Client: What chemical problem does this site pose?

Consultant: The target, a helix-turn-helix transcriptional regulator from the Terrabacteria group, presents oily phenylalanines beside negatively charged aspartates. A binder must cover a greasy surface without stranding those charges away from water or a partner. All structures and outcomes here are computed, not measured.

Client: The target sequence is: MFAEKLPVIDMQATGRNIEALRRKHHLKVVDVQDFFDFNTPQAIYKWESGRSLPSLENLVALARMYGCSIEEILVIRDHKP

The starting nanobody is: EVQLVESGGGVVQPGGSLRLSCAASGSDFIIARTAWYRQAPGKQRELVALITITGSTKSADSVKGRFTISRVNAKDTVYLQMNSLRPEDTALYYCYMRAWLSGSGVDYWGQGTLVTVSS

The two are predicted to dock like this:
């Protein structure tokens, strides 16, 4: 009997990618906050720490801001640590 | 450099509708937040409606339920659909865009398009 394995998003690795992409572009958290018109930086902190994912709309916008694809932001694993 | 082109203003009777549009042109930019402002004679310029890069909106209380802001990112264009127009909506309407170029946000303003609501 086979169980299908669905890929999962590695939240911590994705968060590290998001932070690395911001730093690669020499951007501060306040720059990303301004780009999204967020009242506080809390969402960005949660993304970069892996505590939450950006919404789909926010991922599209981050990809545009960082000049990459959504797939380059997300780290996807096949159930293996 | 970014250049804004506005259109859609004109004269309309009370209760009528107009659709304003504003397109950005240039190279190597991303439009972040964008908005419509208006200024009536003898009054300060006020925000009418704003839309963020992800589609979140806010509007002045005086236009809620009557005006709808939208954007088409593939065209770098923002629209203002104005319904149920009233004489007090008469104003010069300005397109505003914050464009990101090389990691820096820069504010751009249109020249304004006149909307006149009168019978």
């Amino acid at each position: 009997m086979f169980a299908e394995k669905l890929p999962v998003i590695d939240m911590q690795a994705t968060g590290r990618n998001i932070e690395a992409l911001r730093r690669k572009h020499h951007l501060k958290v306040v720059d990303v906050q301004d780009f999204f018109d967020f009242n506080t930086p809390q969402a960005i902190y949660k993304w970069e720490s892996g505590r939450s994912l950006p919404s789909l709309e926010n991922l599209v916008a981050l990809a545009r801001m960082y000049g990459c694809s959504i797939e380059e932001i997300l780290v996807i694993r096949d159930h293996k640590p | 450099e970014v250049q804004l082109v506005e259109s859609g203003g004109g004269v309309v009777q009370p209760g009528g509708s107009l659709r304003l549009s504003c397109a950005a042109s240039g190279s190597d930019f991303i439009i972040a937040r964008t908005a419509w402002y208006r200024q009536a004679p003898g009054k300060q310029r006020e925000l009418v409606a704003l839309i963020t890069i992800t589609g979140s909106t806010k509007s002045a209380d005086s236009v809620k339920g009557r005006f709808t802001i939208s954007r088409v990112n593939a065209k770098d264009t923002v629209y203002l659909q104005m319904n149920s127009l009233r004489p007090e909506d008469t104003a010069l309407y300005y397109c505003y865009m914050r464009a990101w170029l090389s990691g820096s946000g820069v504010d751009y303003w249109g020249q304004g398009t006149l909307v006149t609501v009168s019978s």

How do they meet?

Consultant: Numbering runs sequentially along each chain, not by an antibody scheme. In the binder's first binding loop, CDR1, Ile30 and Ala32 rest against target Phe35, while Arg33 forms salt bridges to target Asp34 and Asp37. In CDR2, Ile53 and Thr54 meet target Phe36. In CDR3, Arg98 pairs with target Asp34, and Trp100 lies against target Asp31, Phe35 and Met65.

Client: The first round changes the binder's isoleucine 30 to valine, arginine 33 to isoleucine and arginine 98 to lysine. Harmful or helpful?

Consultant: Very harmful, the prediction suggests, and no reliable pose emerges. Isoleucine cannot replace Arg33's salt bridges or its hydrogen bond to the backbone of target Asp34. That is a plausible cause, though the other mutations may contribute.

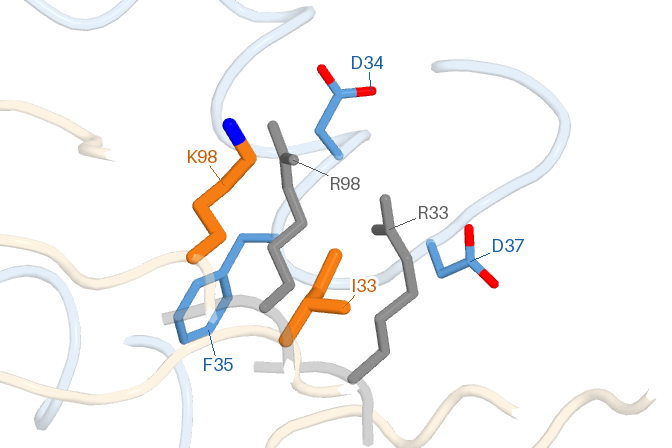
Arginine 33 to isoleucine and arginine 98 to lysine near target Asp34, Phe35 and Asp37, with old side chains gray, new ones orange and target residues blue. These views use one predicted model apiece and draw its polar contacts as dashes; the text goes by what most predictions agree on, which may be fewer bonds.

Client: Describe the change in predicted affinity from isoleucine 30 to leucine, isoleucine 53 to leucine and glycine 103 to leucine.

Consultant: Predicted affinity holds about steady, so the start remains the running best. Leu30 keeps target Phe35 and Arg64, and Leu103 reaches target His25 and Leu27. However, Leu53 loses target Ala61, and binder Thr54 loses target Glu57 and Asn58. Gains and losses may cancel.

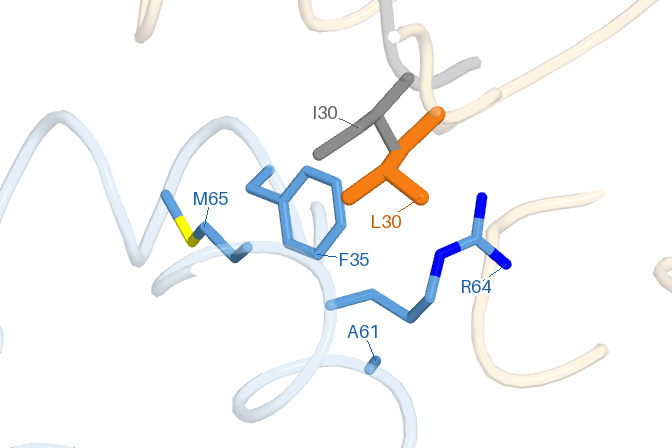
Isoleucine 30 to leucine beside target Phe35, Ala61, Arg64 and Met65.

Client: Comment on whether arginine 98 to lysine with glycine 103 to serine favours binding.

Consultant: It disfavours predicted binding, and the pose is uncertain. Gly103 only grazes target Leu27, whereas Arg98 forms a salt bridge with target Asp34. Lysine keeps the charge, so arginine's reach and flat, hydrogen-bonding tip may matter, although serine could share the blame.

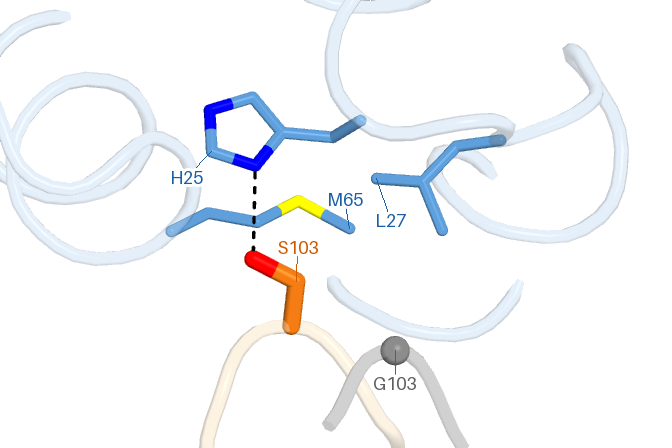
Glycine 103 to serine near target His25, Leu27 and Met65.

Client: Is a variant with arginine 33 to tyrosine, leucine 50 to tyrosine and threonine 54 to alanine predicted to improve on the running best?

Consultant: No, a large step backward, with no dependable pose. Tyr33 lacks the charge that complements the target's aspartates, Tyr50 adds bulk near target Asp37, and Ala54 offers target Phe36 less surface. Any of these could hurt.

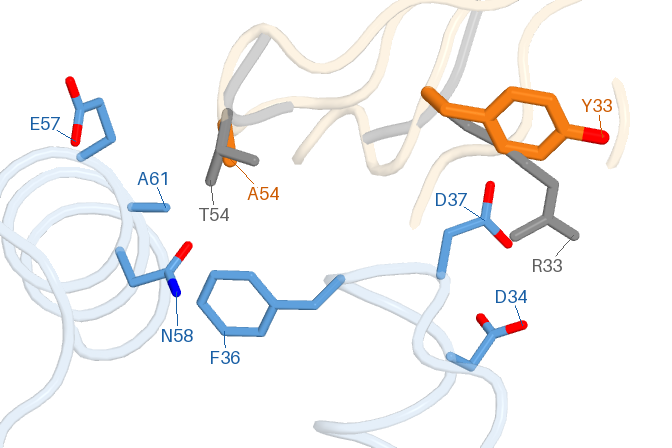
Threonine 54 to alanine and arginine 33 to tyrosine, overlaid on the earlier pose near target Asp34, Phe36 and Asp37.

Client: True or false: leucine 50 to phenylalanine with arginine 98 to phenylalanine would boost affinity.

Consultant: False; predicted affinity drops sharply, and the binder cannot be placed with confidence. Leu50 only brushes target Asp37, so I suspect mainly the removal of Arg98's salt bridge, which a neutral ring cannot make.

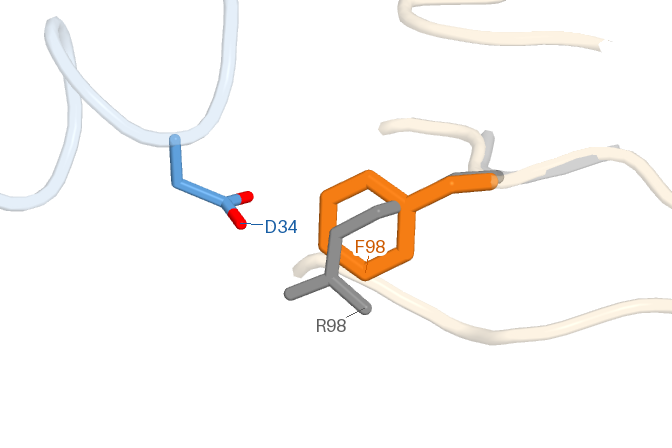
Arginine 98 to phenylalanine, overlaid on the earlier pose beside target Asp34.

Client: Is isoleucine 30 to leucine with leucine 50 to proline harmful or helpful?

Consultant: Very harmful in the prediction, leaving no trustworthy pose. Leu30 keeps its contacts in the second round, which points to proline. It restricts the backbone and lacks an amide hydrogen, so it may distort the strand leading into CDR2.

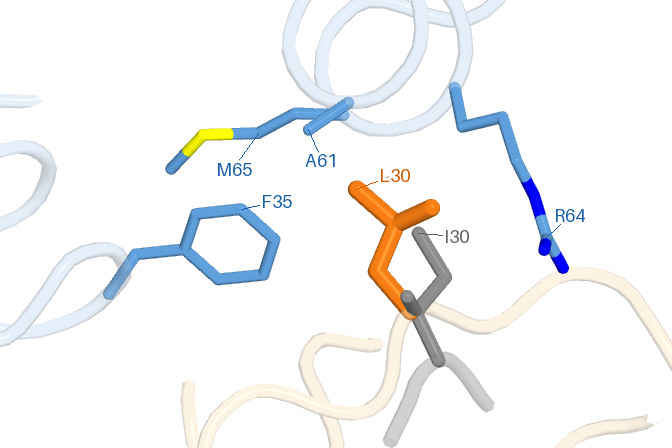
Isoleucine 30 to leucine near target Phe35 and Arg64.

Client: How does predicted affinity respond to isoleucine 53 to leucine with glycine 103 to asparagine?

Consultant: It rises, and this becomes the running best. Asn103 settles against target Leu27, which glycine hardly reaches. Leu53 keeps target Phe35 but gives up Phe36 and Ala61, and binder Thr54 again loses target Glu57 and Asn58. Asparagine looks the likelier source of the gain, though it is not tested alone.

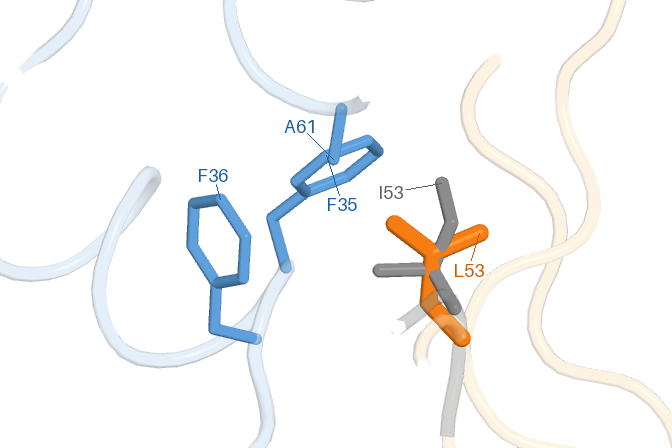
Isoleucine 53 to leucine beside target Phe35, Phe36 and Ala61.

Client: Do phenylalanine 29 to asparagine, leucine 53 to isoleucine and threonine 54 to lysine together favour binding?

Consultant: They strongly disfavour it in the prediction, and no clear pose survives. Ile53 simply restores the starting residue. A long, charged lysine may fit poorly where Thr54 meets target Phe36, or Phe29, which only skims target Arg64, may support its own loop.

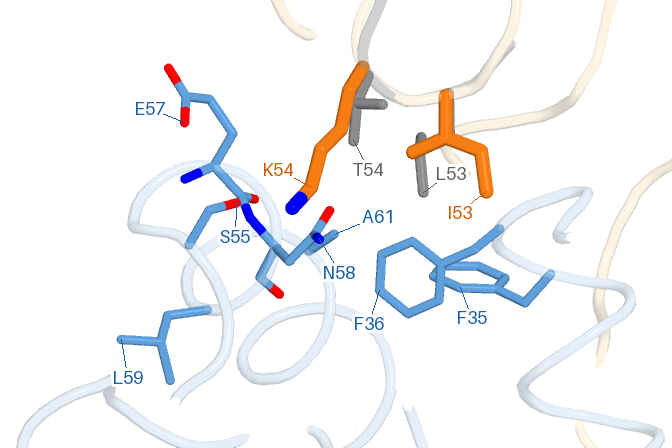
Threonine 54 to lysine and leucine 53 to isoleucine, overlaid on the earlier pose near target Phe35, Phe36, Glu57 and Asn58.

Client: Would threonine 52 to serine, tryptophan 100 to tyrosine and glycine 105 to alanine give a predicted improvement?

Consultant: No, a major step backward, without a credible pose. Trp100 spans target Asp31, Asp34, Phe35 and Met65, and tyrosine's smaller ring may not cover that stretch. Serine also trims a side chain touching target Asp37, while Ala105 could restrict CDR3.

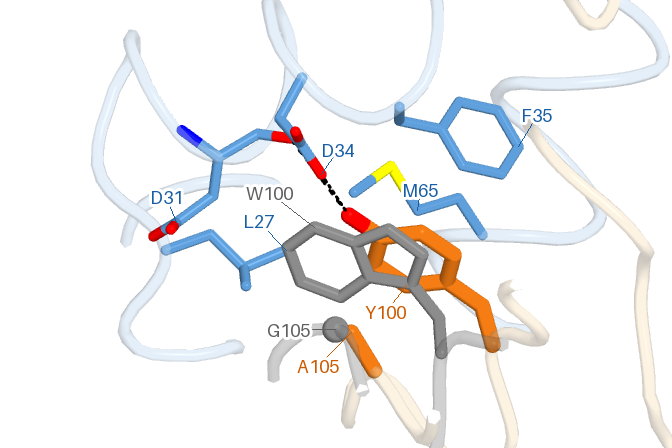
Tryptophan 100 to tyrosine and glycine 105 to alanine, with target Leu27, Asp31, Asp34, Phe35 and Met65.

Client: True or false: leucine 53 to isoleucine with valine 106 to glutamate would raise affinity.

Consultant: False; predicted affinity stays about level, and neither is kept. Ile53 regains target Phe36 and Ala61, and binder Thr54 regains target Glu57. Position 106 makes no lasting contact either way. Extra contacts evidently need not mean a better design.

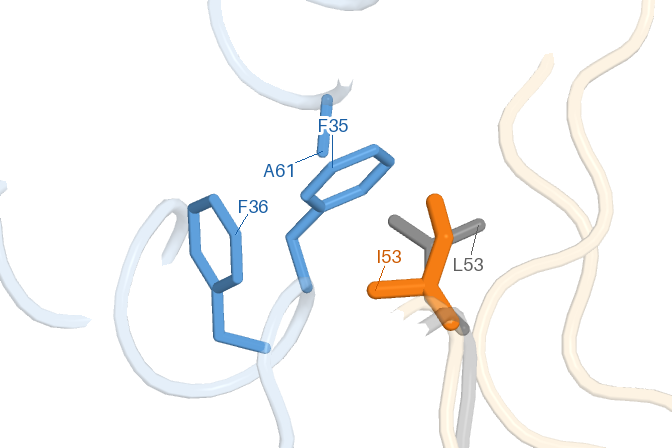
Leucine 53 to isoleucine beside target Phe35, Phe36 and Ala61.

Client: Are phenylalanine 29 to tryptophan, leucine 53 to isoleucine and aspartate 107 to serine harmful or helpful?

Consultant: Helpful, according to the prediction, and all three join the running best. Ile53 and Thr54 recover the same contacts as in the previous round, while Arg98 loses its packing against target Asp34 but keeps the salt bridge. Neither Trp29 nor Ser107 steadily touches the target, so the contacts do not explain the gain.

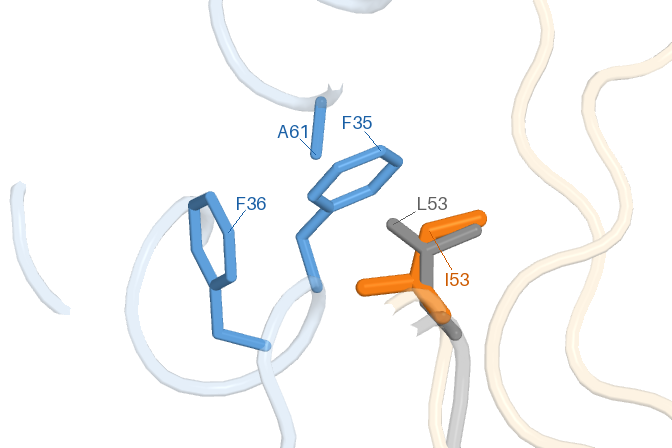
Leucine 53 to isoleucine among target Phe35, Phe36 and Ala61.

Client: Describe the effect of isoleucine 53 to leucine with arginine 98 to glycine.

Consultant: Predicted affinity falls steeply, and the pose is unresolved. Leu53 is tolerated in earlier rounds, so suspicion rests on glycine, which removes the salt bridge to target Asp34 and may loosen CDR3.

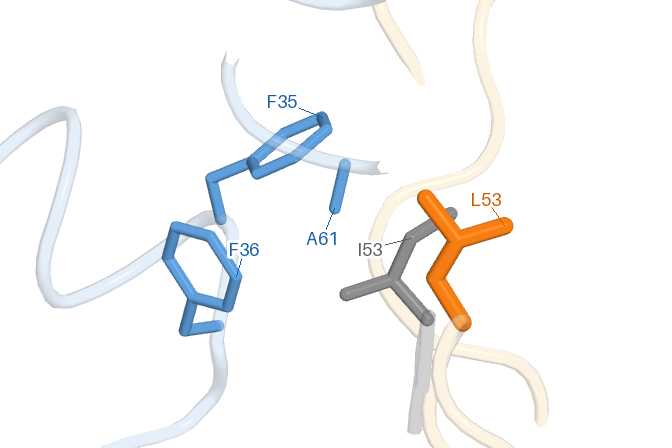
Isoleucine 53 to leucine, overlaid on the earlier pose near target Phe35, Phe36 and Ala61.

Client: Does arginine 33 to aspartate with threonine 52 to tyrosine favour or disfavour binding?

Consultant: It heavily disfavours predicted binding, with no convincing pose. Asp33 would face target Asp34 and Asp37 with a like charge, probably turning attraction into repulsion. Tyr52 may also crowd target Asp37.

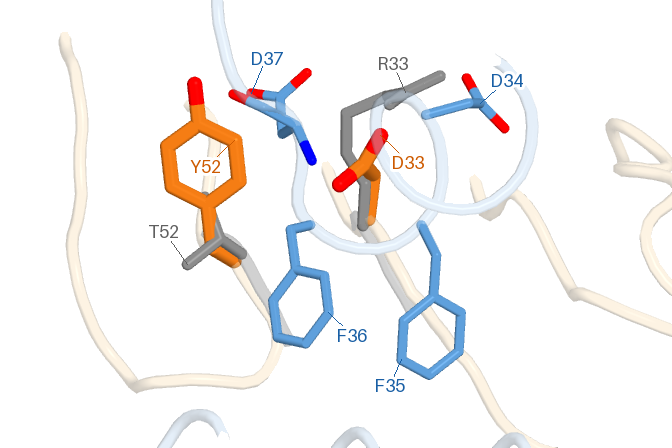
Arginine 33 to aspartate and threonine 52 to tyrosine, overlaid on the earlier pose near target Asp34 and Asp37.

Client: Is serine 102 to arginine with serine 104 to valine predicted to beat the running best?

Consultant: Yes, an improvement, and both are carried forward. Neither serine has a stable target contact; Val104 has none either, and Arg102 just grazes target Leu27. Their neighbours gain, however: Trp100 adds target Leu27 and a hydrogen bond to target Asp34, and Asn103 adds target His26. The pair may help by reshaping CDR3.

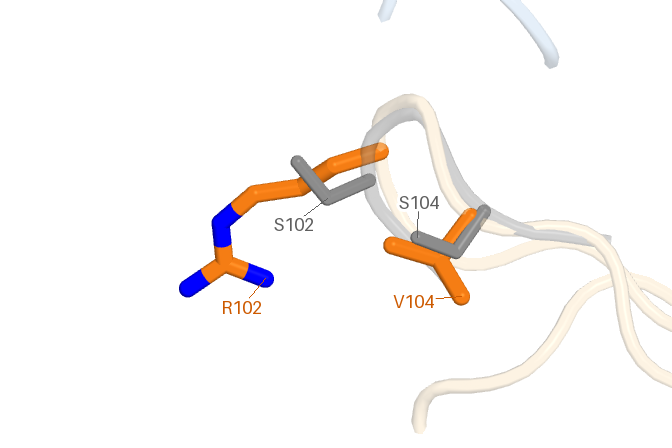
Serine 102 to arginine and serine 104 to valine, with no target residue close enough to draw.

Client: True or false: reverting tryptophan 29 to phenylalanine, asparagine 103 to glycine and serine 107 to aspartate would boost affinity.

Consultant: False; predicted affinity goes far down. Gly103 gives up target His26 and scarcely reaches Leu27. Binder Trp100 loses its packing and hydrogen bond with target Asp34, and binder Lys58 loses a salt bridge to target Asp37. The three replaced residues seem collectively to support contacts beyond their own.

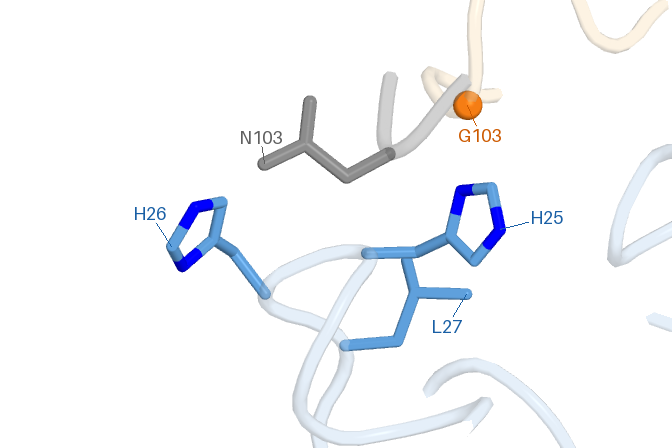
Asparagine 103 to glycine near target His25, His26 and Leu27.

Client: Is arginine 33 to tyrosine with asparagine 103 to threonine harmful or helpful?

Consultant: Severely harmful, as modelled, and the placement is unreliable. Tyrosine again removes the positive charge facing target Asp34 and Asp37, the likeliest cause. Branched threonine may also fit target His26 and Leu27 less well than asparagine.

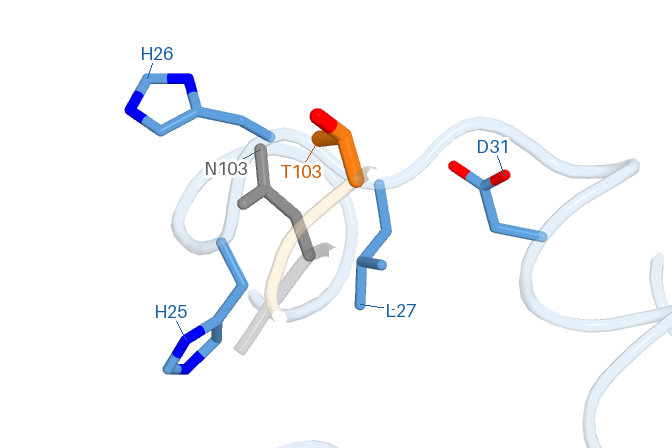
Asparagine 103 to threonine, overlaid on the earlier pose near target His25, His26, Leu27 and Asp31.

Client: What happens to predicted affinity with isoleucine 30 to asparagine and tryptophan 100 to glutamine?

Consultant: It falls a long way, and no firm pose is found. Both original side chains lie against target Phe35, with Trp100 also covering target Leu27 and Met65. Polar amides are probably poor substitutes on so oily a surface.

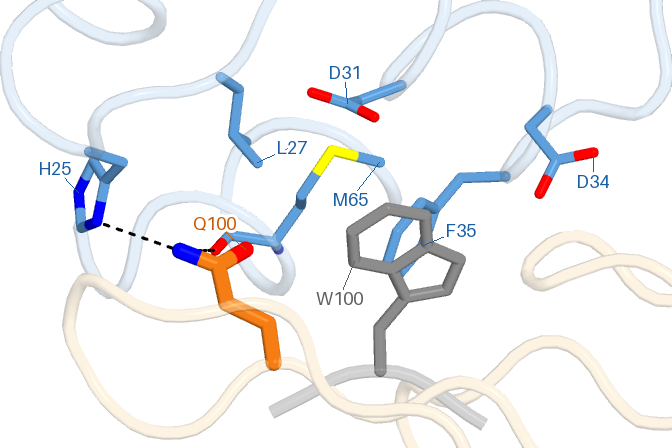
Tryptophan 100 to glutamine near target Leu27, Asp34, Phe35 and Met65.

Client: Comment on whether isoleucine 53 to aspartate with arginine 102 to phenylalanine favours binding.

Consultant: It greatly disfavours predicted binding, leaving the pose in doubt. Aspartate would bury a charge against target Phe35, Phe36 and Ala61, which is usually costly. Replacing Arg102 might also unsettle CDR3.

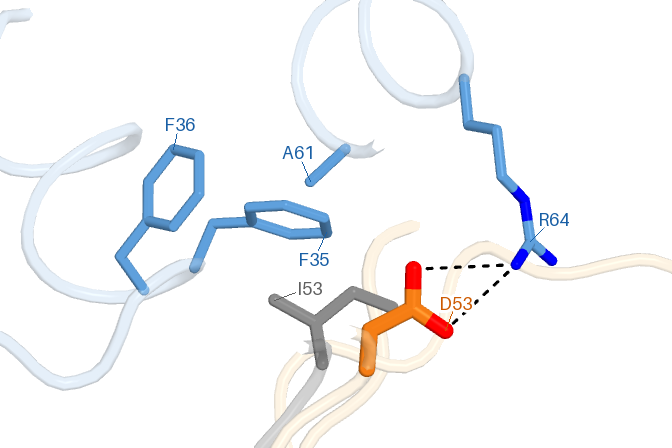
Isoleucine 53 to aspartate near target Phe35, Phe36, Ala61 and Arg64.

Client: Is isoleucine 30 to aspartate with isoleucine 53 to tyrosine a predicted improvement?

Consultant: No, a large step backward, and the pose shifts. Both positions lose target Phe35, as does binder Ala32; Thr54 loses target Phe36, and Trp100 loses target Asp31. Tyr53 gains a hydrogen bond to target Asn58, and binder Ile31 moves onto target Phe35, Ala61 and Arg64, but that apparently fails to compensate.

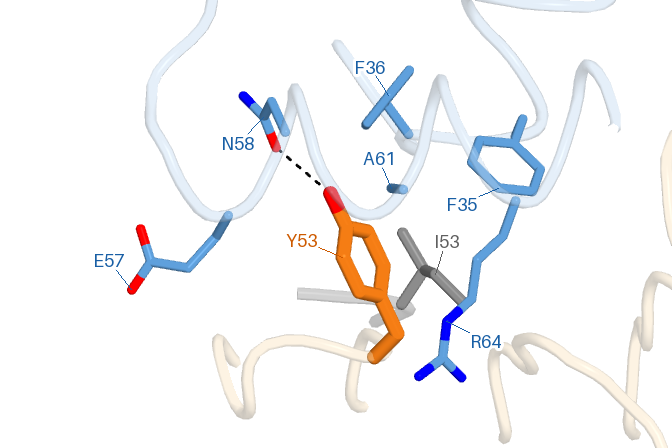
Isoleucine 53 to tyrosine near target Phe35, Phe36, Asn58 and Ala61.

Client: Which design is best overall?

Consultant: The one from round fourteen: EVQLVESGGGVVQPGGSLRLSCAASGSDWIIARTAWYRQAPGKQRELVALITITGSTKSADSVKGRFTISRVNAKDTVYLQMNSLRPEDTALYYCYMRAWLRNVGVSYWGQGTLVTVSS

Relative to the start, it carries phenylalanine 29 to tryptophan, serine 102 to arginine, glycine 103 to asparagine, serine 104 to valine and aspartate 107 to serine. Its predicted binding is far better, and its interface is modelled with confidence.

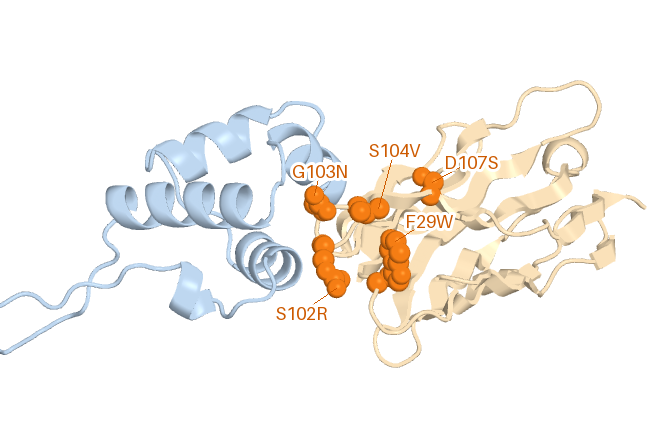
The final complex, with the target pale blue, the binder pale orange and side chains that differ from the start as orange spheres.

Client: What does this target want from a binder?

Consultant: The predictions favour positive charges facing target Asp34 and Asp37, supplied by binder Arg33, Arg98 and Lys58. Around target Phe35 and Phe36, they favour aliphatic side chains at binder positions 30 and 53, either isoleucine or leucine, alongside small Ala32 and Thr54 and the broad ring of Trp100. The gains come with that core preserved, as Asn103 reaches target His26 and Leu27, and Trp29, Arg102, Val104 and Ser107 arrive with little or no direct contact.

Because the mutations come in groups, individual blame is an inference. Still, the predictions argue against replacing Arg33 or Arg98, even with lysine at 98, against shrinking Trp100, against proline or aromatic rings at 50, and against polar or charged side chains at 30 and 53.